# Side Chains at a Helical Surface: A Nanobody Against an Hpt Domain

A methionine on one of the target's helices offered an oily patch for a binder to settle on, with tyrosines and charged residues nearby. The target was an Hpt domain-containing protein from Catenulispora, and the binder was a nanobody. All structures and effects on binding described here were computed, and none has been tested by experiment.

Target sequence: MAREEPSEIGDEPVSRAHLSRMRAEVGDATLHRYAQAYLDLLPERLDRIGRAISAADAAEAERVIVDLQVSSRMLGTRRLAAALTELESSVHAGLLPSTVQFARVRTEARLVAEVVREAMDDGPRSHGPGP

Starting nanobody: QVQLVETGGGSVQAGDSLTLSCAASERTDSAYVLGWYRQVPGKEREPVAALILVLGVTNYADSVEGRFTISRDNAKNTMYLRMSSLKPEDTAVYYCAALFFTSSGDFYFYWGQGTQVTVSS

Folding the sequences together gives this model.
């Protein structure tokens, strides 16, 4: 499998171009529902990863890391994806991830959540109390 | 390559119910979203209902919420749209669709050919 070049990861936690294309394909309401569900699950998923690493439960850690990688793809999260891939590689190889690796995942996930929440606040009011 | 085929369209009166089916030629277990869209001539195709498989949630357009139900039968590789309390404004060509991602992060949609639903007042 070809390795992605490190210099191609943008500075943005969430690709706005990706979100715009996704919104055009699935619609504003569907993207909003997706983002809401993603944000609701994110703290528990991060907590599960941390607990699995602390318990040396590689199978559980890998399962949750992959779940997060997959679900994050729809939101255009290349930086978080890279951090998760590094973490997953250490777990898969039987290595203990450093505190820096997991701290980076937590940081990138926080930034993704911030951008996603802001992006959804700028959308239509289709999910609020209607007229 | 996945082929999607809609069936179950037809002409009904306002207040009636109708169930659309979408059969897939291959499994859609790895799809991110399975959905129904509709198009009125001269207007853009609009989303109606979605199964967001990767997170296990559903979503509906405001205009159909409470009246339409999307579901899936994995064993038959078939998705459904049950439409109740139909209104003349639900008249449209209905399409099913499936969203996938490549390993490089690009995404693509497969679309069916569409089935006509006509609701007379």
């Amino acid at each position: 499998m070809a390795r992605e070049e490190p210099s191609e990861i943008g500075d943005e936690p969430v690709s706005r171009a990706h979100l715009s294309r996704m919104r055009a394909e699935v619609g504003d309401a569907t993207l909003h529902r997706y983002a809401q569900a993603y944000l609701d699950l994110l703290p528990e998923r991060l907590d599960r990863i941390g607990r699995a690493i602390s318990a040396a439960d590689a199978a559980e850690a890998e399962r949750v890391i992959v779940d997060l990688q997959v679900s994050s793809r729809m939101l255009g999260t290349r930086r978080l994806a890279a951090a998760l891939t590094e973490l997953e590689s250490s777990v898969h190889a039987g290595l203990l991830p450093s505190t820096v690796q997991f701290a980076r995942v937590r940081t990138e996930a926080r930034l993704v959540a911030e951008v996603v929440r802001e992006a959804m606040d700028d959308g239509p009011r289709s999910h609020g109390p209607g007229p | 390559q996945v082929q999607l085929v809609e069936t179950g369209g037809g002409s009904v009166q306002a207040g009636d119910s109708l169930t659309l089916s979408c059969a897939a030629s291959e499994r859609t277990d790895s799809a991110y979203v399975l959905g129904w869209y509709r198009q009125v001539p001269g207007k853009e195709r609009e989303p109606v209902a979605a199964l967001i498989l990767v997170l296990g949630v559903t979503n509906y357009a405001d205009s159909v919420e409470g009246r339409f139900t999307i579901s899936r039968d994995n064993a038959k590789n078939t998705m459904y749209l049950r439409m109740s309390s139909l209104k003349p404004e639900d008249t449209a060509v209905y399409y099913c669709a499936a969203l996938f991602f490549t390993s490089s992060g690009d995404f693509y949609f497969y679309w069916g050919q569409g089935t006509q639903v006509t609701v007379s007042s």

Numbering runs sequentially along each chain and follows no antibody scheme. In the starting model, the nanobody's three binding loops divided the site between them. CDR1 lay against the target's Val70, Arg73 and Met74, and CDR2 mainly covered the helix bearing Arg33, Tyr34, Ala37 and Tyr38. CDR3 reached from Met74 across to Met22 and Glu25. Each candidate carried a single replacement and was compared with the running best, initially the starting nanobody.

## 1. Valine 57 to leucine

The binder's Val57, in CDR2, rested against the target's Arg33 and Ala37. With leucine engineered into this position, the target was predicted to find the nanobody a tighter partner, and the candidate became the running best.

Leu57 only grazed those residues, and the binder's Ile52 lost its contact with Arg33. Leucine is longer than valine and branches farther from the backbone, which may have suited the loop, but the contacts did not explain the gain.

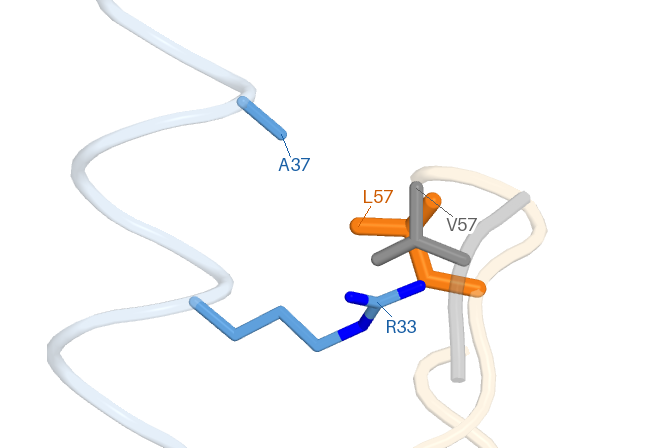
Valine 57 to leucine, with the old side chain in gray, the new one in orange and the target's Arg33 and Ala37 in blue. Throughout, dashed lines are the polar contacts of just the one model drawn; some don't hold up in repeat predictions, and the text doesn't count them.

## 2. Tyrosine 32 to aspartate

The binder's Tyr32, in CDR1, lay against the target's Val70, Arg73 and Met74 and made a hydrogen bond to the backbone of Val70. Introducing aspartate brought a steep decline in predicted binding, so tyrosine stayed.

The complex could not be modeled with confidence, leaving no new contacts to interpret. Aspartate is short and charged, and probably could neither cover the nonpolar surface nor reach the backbone as tyrosine had.

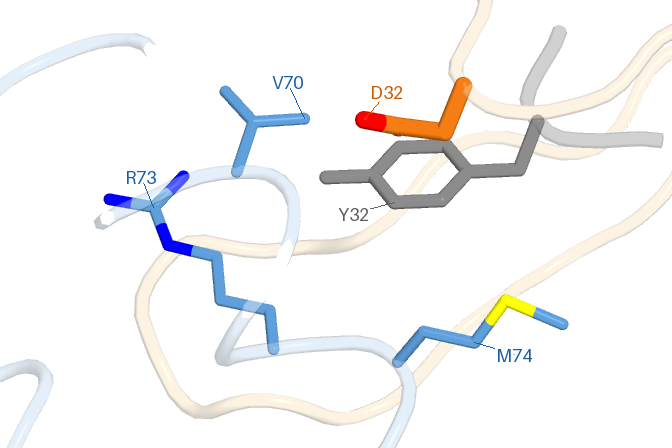
Tyrosine 32 to aspartate, shown with the target's Val70, Arg73 and Met74.

## 3. Tyrosine 32 to leucine

This candidate put a nonpolar side chain in place of the same tyrosine, which contacted the target's Val70, Arg73 and Met74. Relative to the running best, leucine seemed in the model to strongly disfavor complex formation, and it was dropped.

Again no reliable binding arrangement emerged. Hydrophobic character alone was apparently insufficient. Tyrosine combines a broad, flat ring with a hydroxyl at its tip, and because leucine removed both, their contributions could not be separated.

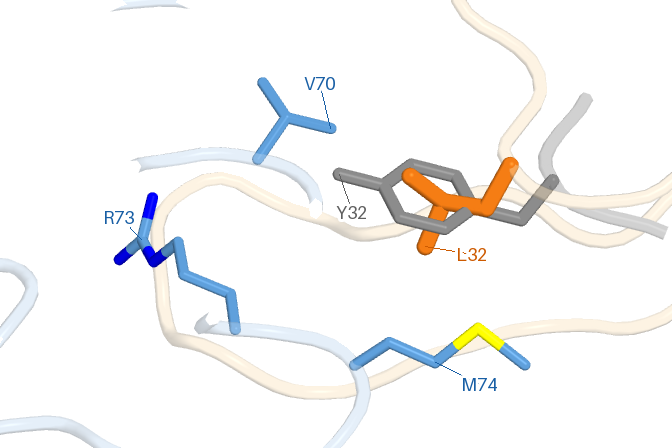
Tyrosine 32 to leucine, alongside the target's Val70, Arg73 and Met74.

## 4. Phenylalanine 109 to valine

In CDR3, the binder's Phe109 touched the target's Glu25 and Val26. Taken on its own, the replacement with valine appeared roughly neutral for predicted binding, and the running best kept phenylalanine.

Val109 still met Glu25 but no longer reached Val26. That so much side chain could go without a clear cost suggested that the ring contributed little.

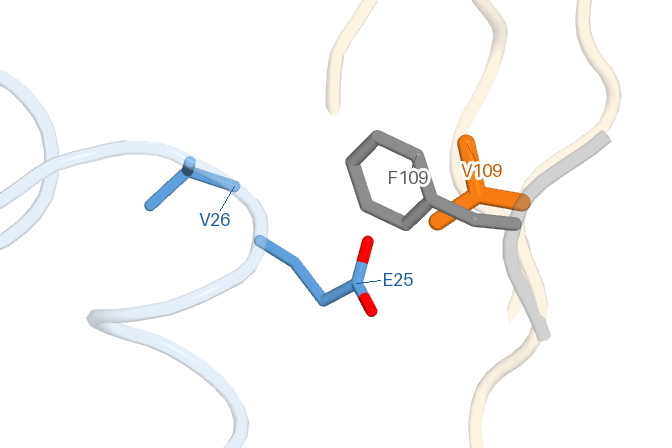
Phenylalanine 109 to valine, near the target's Glu25 and Val26.

## 5. Phenylalanine 107 to tyrosine

The binder's Phe107, also in CDR3, sat against the target's His18, Arg21, Met22 and Glu25. Changing it to tyrosine strengthened predicted binding, and this candidate became the running best, carrying Leu57 with it.

Tyr107 stayed against Met22 and Glu25 and added a hydrogen bond to Glu25, while giving up His18 and Arg21. Elsewhere, the binder's Ile52 regained the target's Arg33, and its Leu99 lost contact with Met22. The likely benefit was the polar tip: a carboxylate readily accepts a hydrogen bond, and phenylalanine has no conventional donor to offer.

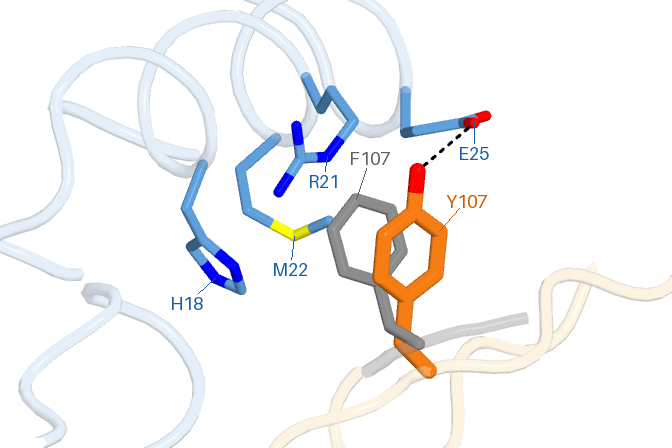
Phenylalanine 107 to tyrosine, with the target's His18, Arg21, Met22 and Glu25.

## 6. Serine 103 to arginine

The binder's Ser103, in CDR3, only brushed the target's Arg73. With arginine built in here, the target was expected to find the nanobody an essentially unchanged partner, so serine remained.

Arg103 made fuller contact with Arg73. Arginines can lie alongside one another, but their like charges may have offset whatever the added contact provided.

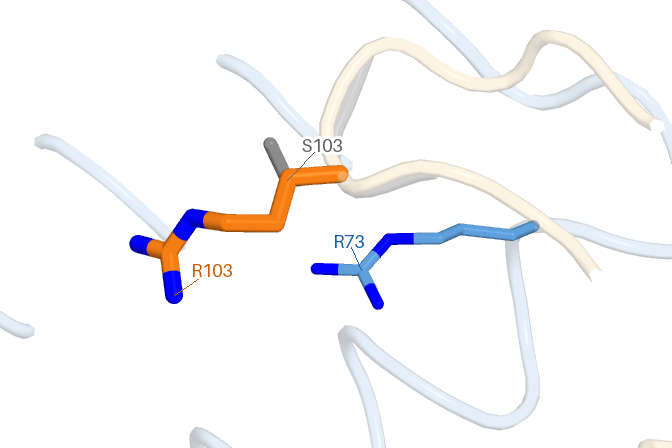
Serine 103 to arginine, beside the target's Arg73.

## 7. Threonine 102 to aspartate

The binder's neighboring Thr102 also made only glancing contact with the target's Arg73. Introducing aspartate gave no clear shift in computed binding, and the replacement was not kept.

Asp102 remained at the fringe of Arg73 and formed no salt bridge, so the opposite charges were probably too poorly placed to help. In CDR2, the binder's Val54 picked up the target's Ser71 and its Leu55 picked up Tyr38, without evident benefit.

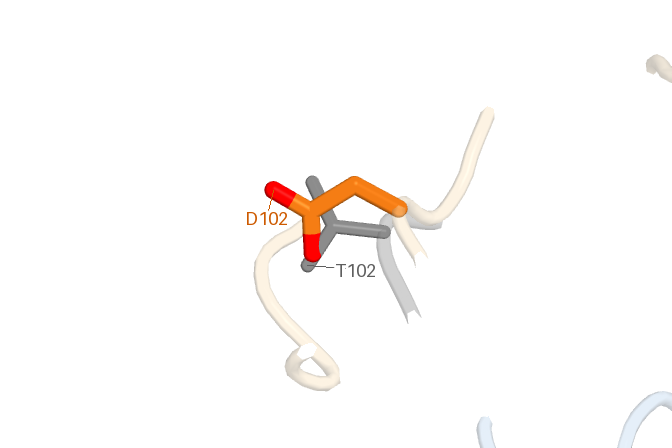
Close-up of threonine 102 to aspartate in the binder.

## 8. Leucine 57 to methionine

In the model of the current running best, the binder's Leu57 leaned on the target's Arg33 and Ala37. Relative to that design, methionine was predicted to disfavor complex formation, and leucine was retained.

Met57 touched the same residues, so the contacts did not account for the decline. One possibility is that its flexible, unbranched chain cost more to hold in place. Of the side chains tried here, leucine may have best balanced reach and shape.

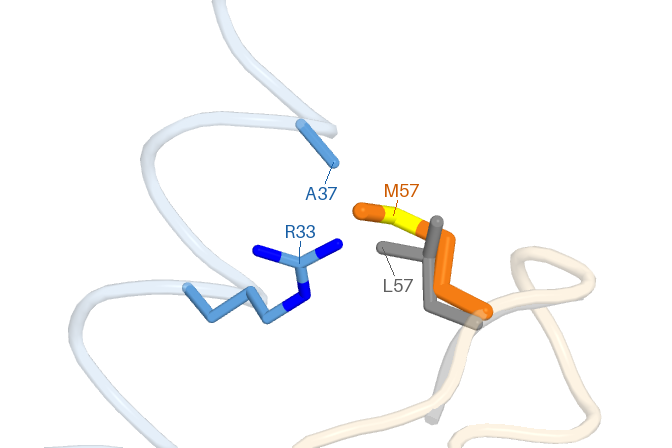
Leucine 57 to methionine, against the target's Arg33 and Ala37.

## 9. Leucine 55 to phenylalanine

The binder's Leu55, in CDR2, was at this stage resting on the target's Tyr34. Taken on its own, the replacement with phenylalanine appeared to favor binding in the model. It joined Leu57 and Tyr107 in a new running best.

Phe55 kept Tyr34 and extended to Ala37, Tyr38, Leu41 and Ser71. The binder's Tyr32 also gained contact with Tyr34, and its Val54 with Ser71. Aromatic and aliphatic side chains dominate this part of the target, and the larger ring probably filled space among them that leucine had left open.

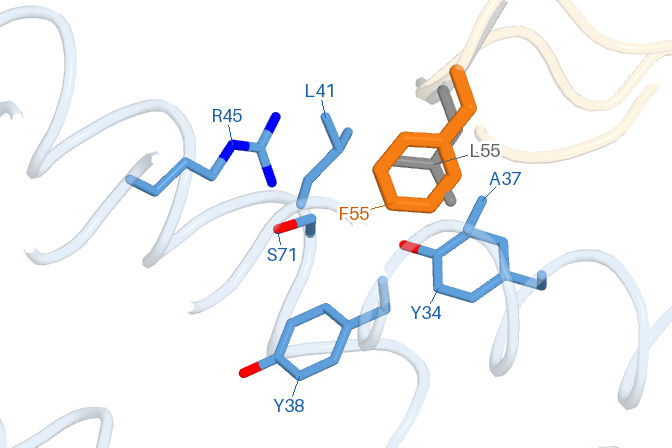
Leucine 55 to phenylalanine, among the target's Tyr34, Ala37, Tyr38, Leu41, Arg45 and Ser71.

## 10. Phenylalanine 109 to leucine

The binder's Phe109 now touched only the target's Glu25. Exchanging it for leucine left predicted binding about where it was, and the running best stood.

Leu109 kept that contact. As with valine, a nonaromatic side chain seemed adequate, perhaps because no nonpolar group here could engage the charge of Glu25.

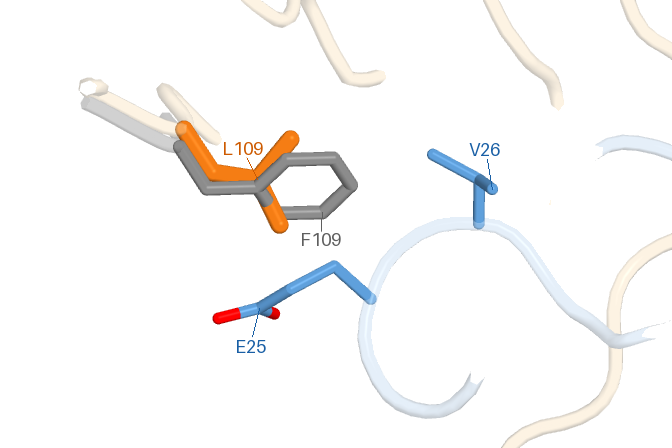
Phenylalanine 109 to leucine, shown with the target's Glu25 and Val26.

## 11. Phenylalanine 109 to methionine

Methionine was the next replacement for the binder's Phe109 at its contact with the target's Glu25. Given this side chain, the nanobody was predicted to be neither a tighter nor a looser partner, so phenylalanine stayed.

Met109 also lay against Glu25, and the binder's Pro47 gained a contact with the target's Val26. With aromatic, branched and flexible residues all faring alike, the position appeared indifferent to nonpolar shape.

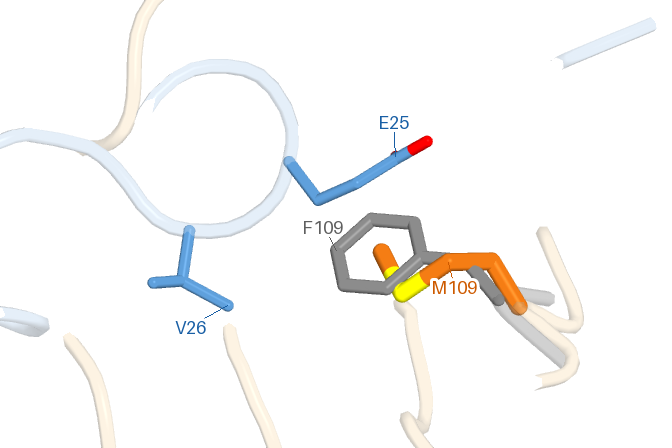
Phenylalanine 109 to methionine, next to the target's Glu25 and Val26.

## 12. Threonine 102 to alanine

This candidate trimmed the binder's Thr102, which skimmed the target's Arg73, to alanine. Introducing the smaller residue produced no real shift in modeled binding, and it was not carried forward.

Ala102 made the same marginal contact. Threonine's hydroxyl and branching therefore seemed to do little for the interface.

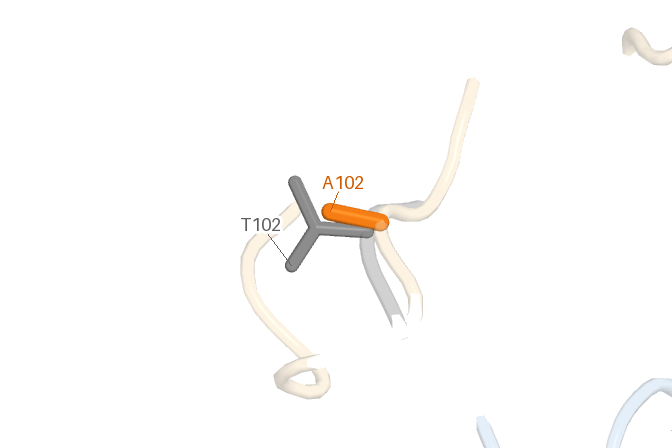
Close-up of threonine 102 to alanine in the binder.

## 13. Serine 104 to alanine

The binder's Ser104, in CDR3, lay just within reach of the target's Arg78. Relative to the running best, alanine seemed to leave predicted complex formation unaffected, and serine was kept.

The backbone of Ala104 formed a hydrogen bond to Arg78, and the binder's Phe109 regained the target's Val26. A hydrogen bond at an exposed edge competes with water, which may be why this one brought no clear gain.

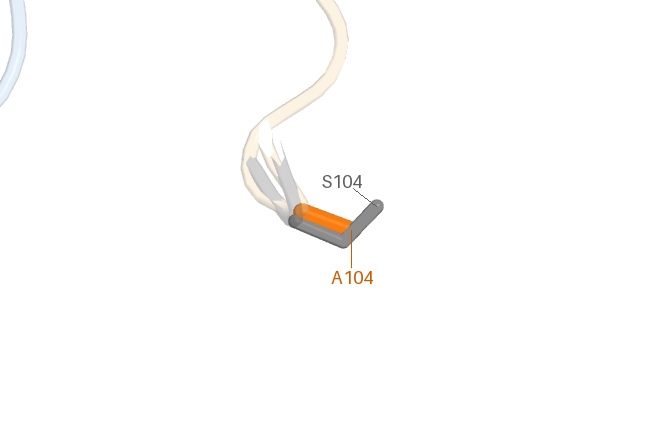
Close-up of serine 104 to alanine in the binder.

## 14. Threonine 102 to aspartate, with Phe55 present

Aspartate was tried again in place of the binder's Thr102, which still only skirted the target's Arg73. Taken on its own in this newer background, it appeared neutral for computed binding and was set aside.

Asp102 again made slight contact and no salt bridge. Together with the alanine result, this suggested a position too peripheral for these side chains to matter.

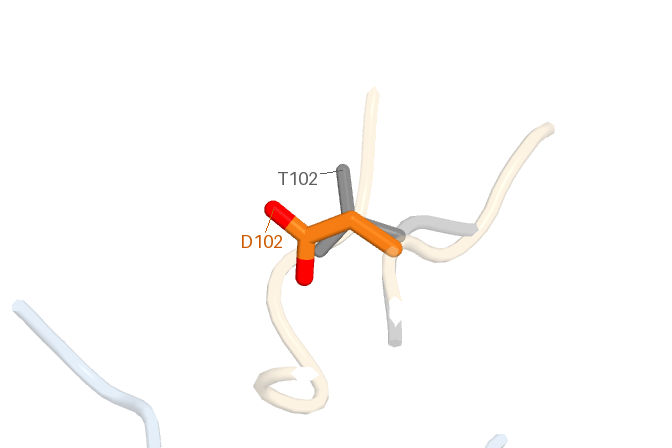
Close-up of threonine 102 to aspartate in the binder carrying Phe55.

## 15. Tyrosine 107 to lysine

The binder's Tyr107 lay against the target's Met22 and Glu25, donating a hydrogen bond to the latter. Replacing it with lysine left predicted binding essentially unchanged, and tyrosine remained in the running best.

Lys107 preserved both contacts and formed a salt bridge with Glu25. The binder's Tyr32 gained contact with the target's Arg73, the backbone of its Ser103 hydrogen-bonded to that arginine, and its Leu99 returned to Met22. Lysine and tyrosine both have a nonpolar body ending in a donor, a shared feature that plausibly explained their similar performance.

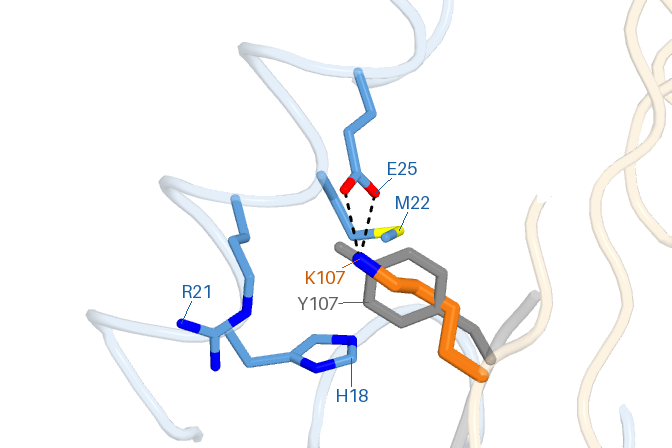
Tyrosine 107 to lysine, with the target's His18, Arg21, Met22 and Glu25.

## 16. Tyrosine 32 to arginine

The binder's Tyr32 now contacted the target's Tyr34, Val70 and Met74 and kept its hydrogen bond to the Val70 backbone. With arginine engineered in, the target was predicted to find the nanobody a much looser partner, and tyrosine was retained.

Arg32 touched only Val70 and lacked the hydrogen bond. The binder's Asn59 also lost a hydrogen bond to the target's Thr30. Arginine has length and donors, but like aspartate and leucine it presumably could not reproduce the fit of a rigid ring with a precisely placed hydroxyl.

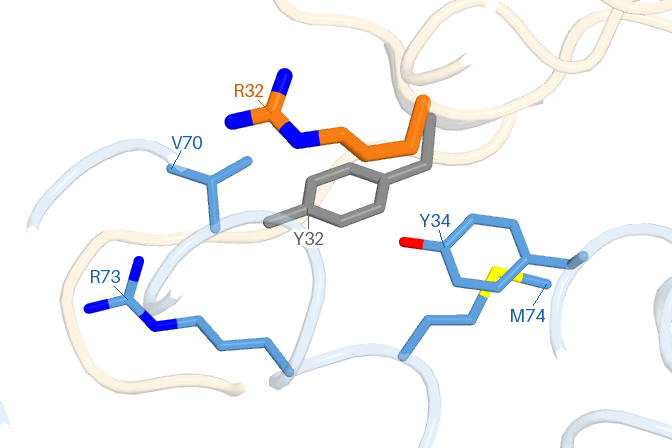
Tyrosine 32 to arginine, near the target's Tyr34, Val70, Arg73 and Met74.

## The resulting design

The best design overall was candidate 9, which combined valine 57 to leucine, phenylalanine 107 to tyrosine and leucine 55 to phenylalanine. It was predicted to bind far better than the starting nanobody, and its interface was modeled with confidence.

Final nanobody: QVQLVETGGGSVQAGDSLTLSCAASERTDSAYVLGWYRQVPGKEREPVAALILVFGLTNYADSVEGRFTISRDNAKNTMYLRMSSLKPEDTAVYYCAALFFTSSGDYYFYWGQGTQVTVSS

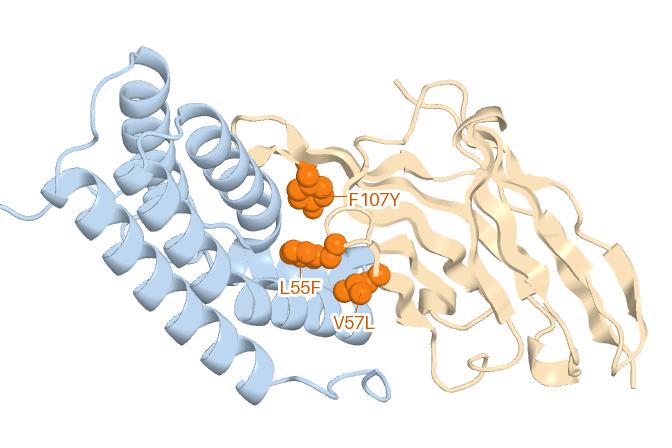
The whole final complex, with the target in pale blue, the binder in pale orange and the side chains that differ from the start as orange spheres.

## What the target wanted from a binder

The predictions favored tyrosine at binder position 32, covering the target's Tyr34, Val70 and Met74 and hydrogen-bonding to the Val70 backbone. The binder's Val33, Leu99 and Phe101 also gathered around Met74, though they were never varied.

In CDR2, the models favored an aromatic ring at position 55 for the patch formed by the target's Tyr34, Ala37, Tyr38 and Leu41. At position 57, beside the target's Arg33, they preferred leucine to valine or methionine, for reasons that remained unclear. In CDR3, position 107 did best with a nonpolar body against the target's Met22 and a donor for Glu25, which either tyrosine or lysine supplied.

Binder positions 102, 103, 104 and 109 tolerated the replacements tried but offered no predicted gain, even where a new contact appeared. The changes the predictions argued against were methionine at position 57 and, above all, giving up Tyr32, whether for an acidic, a basic or an aliphatic side chain.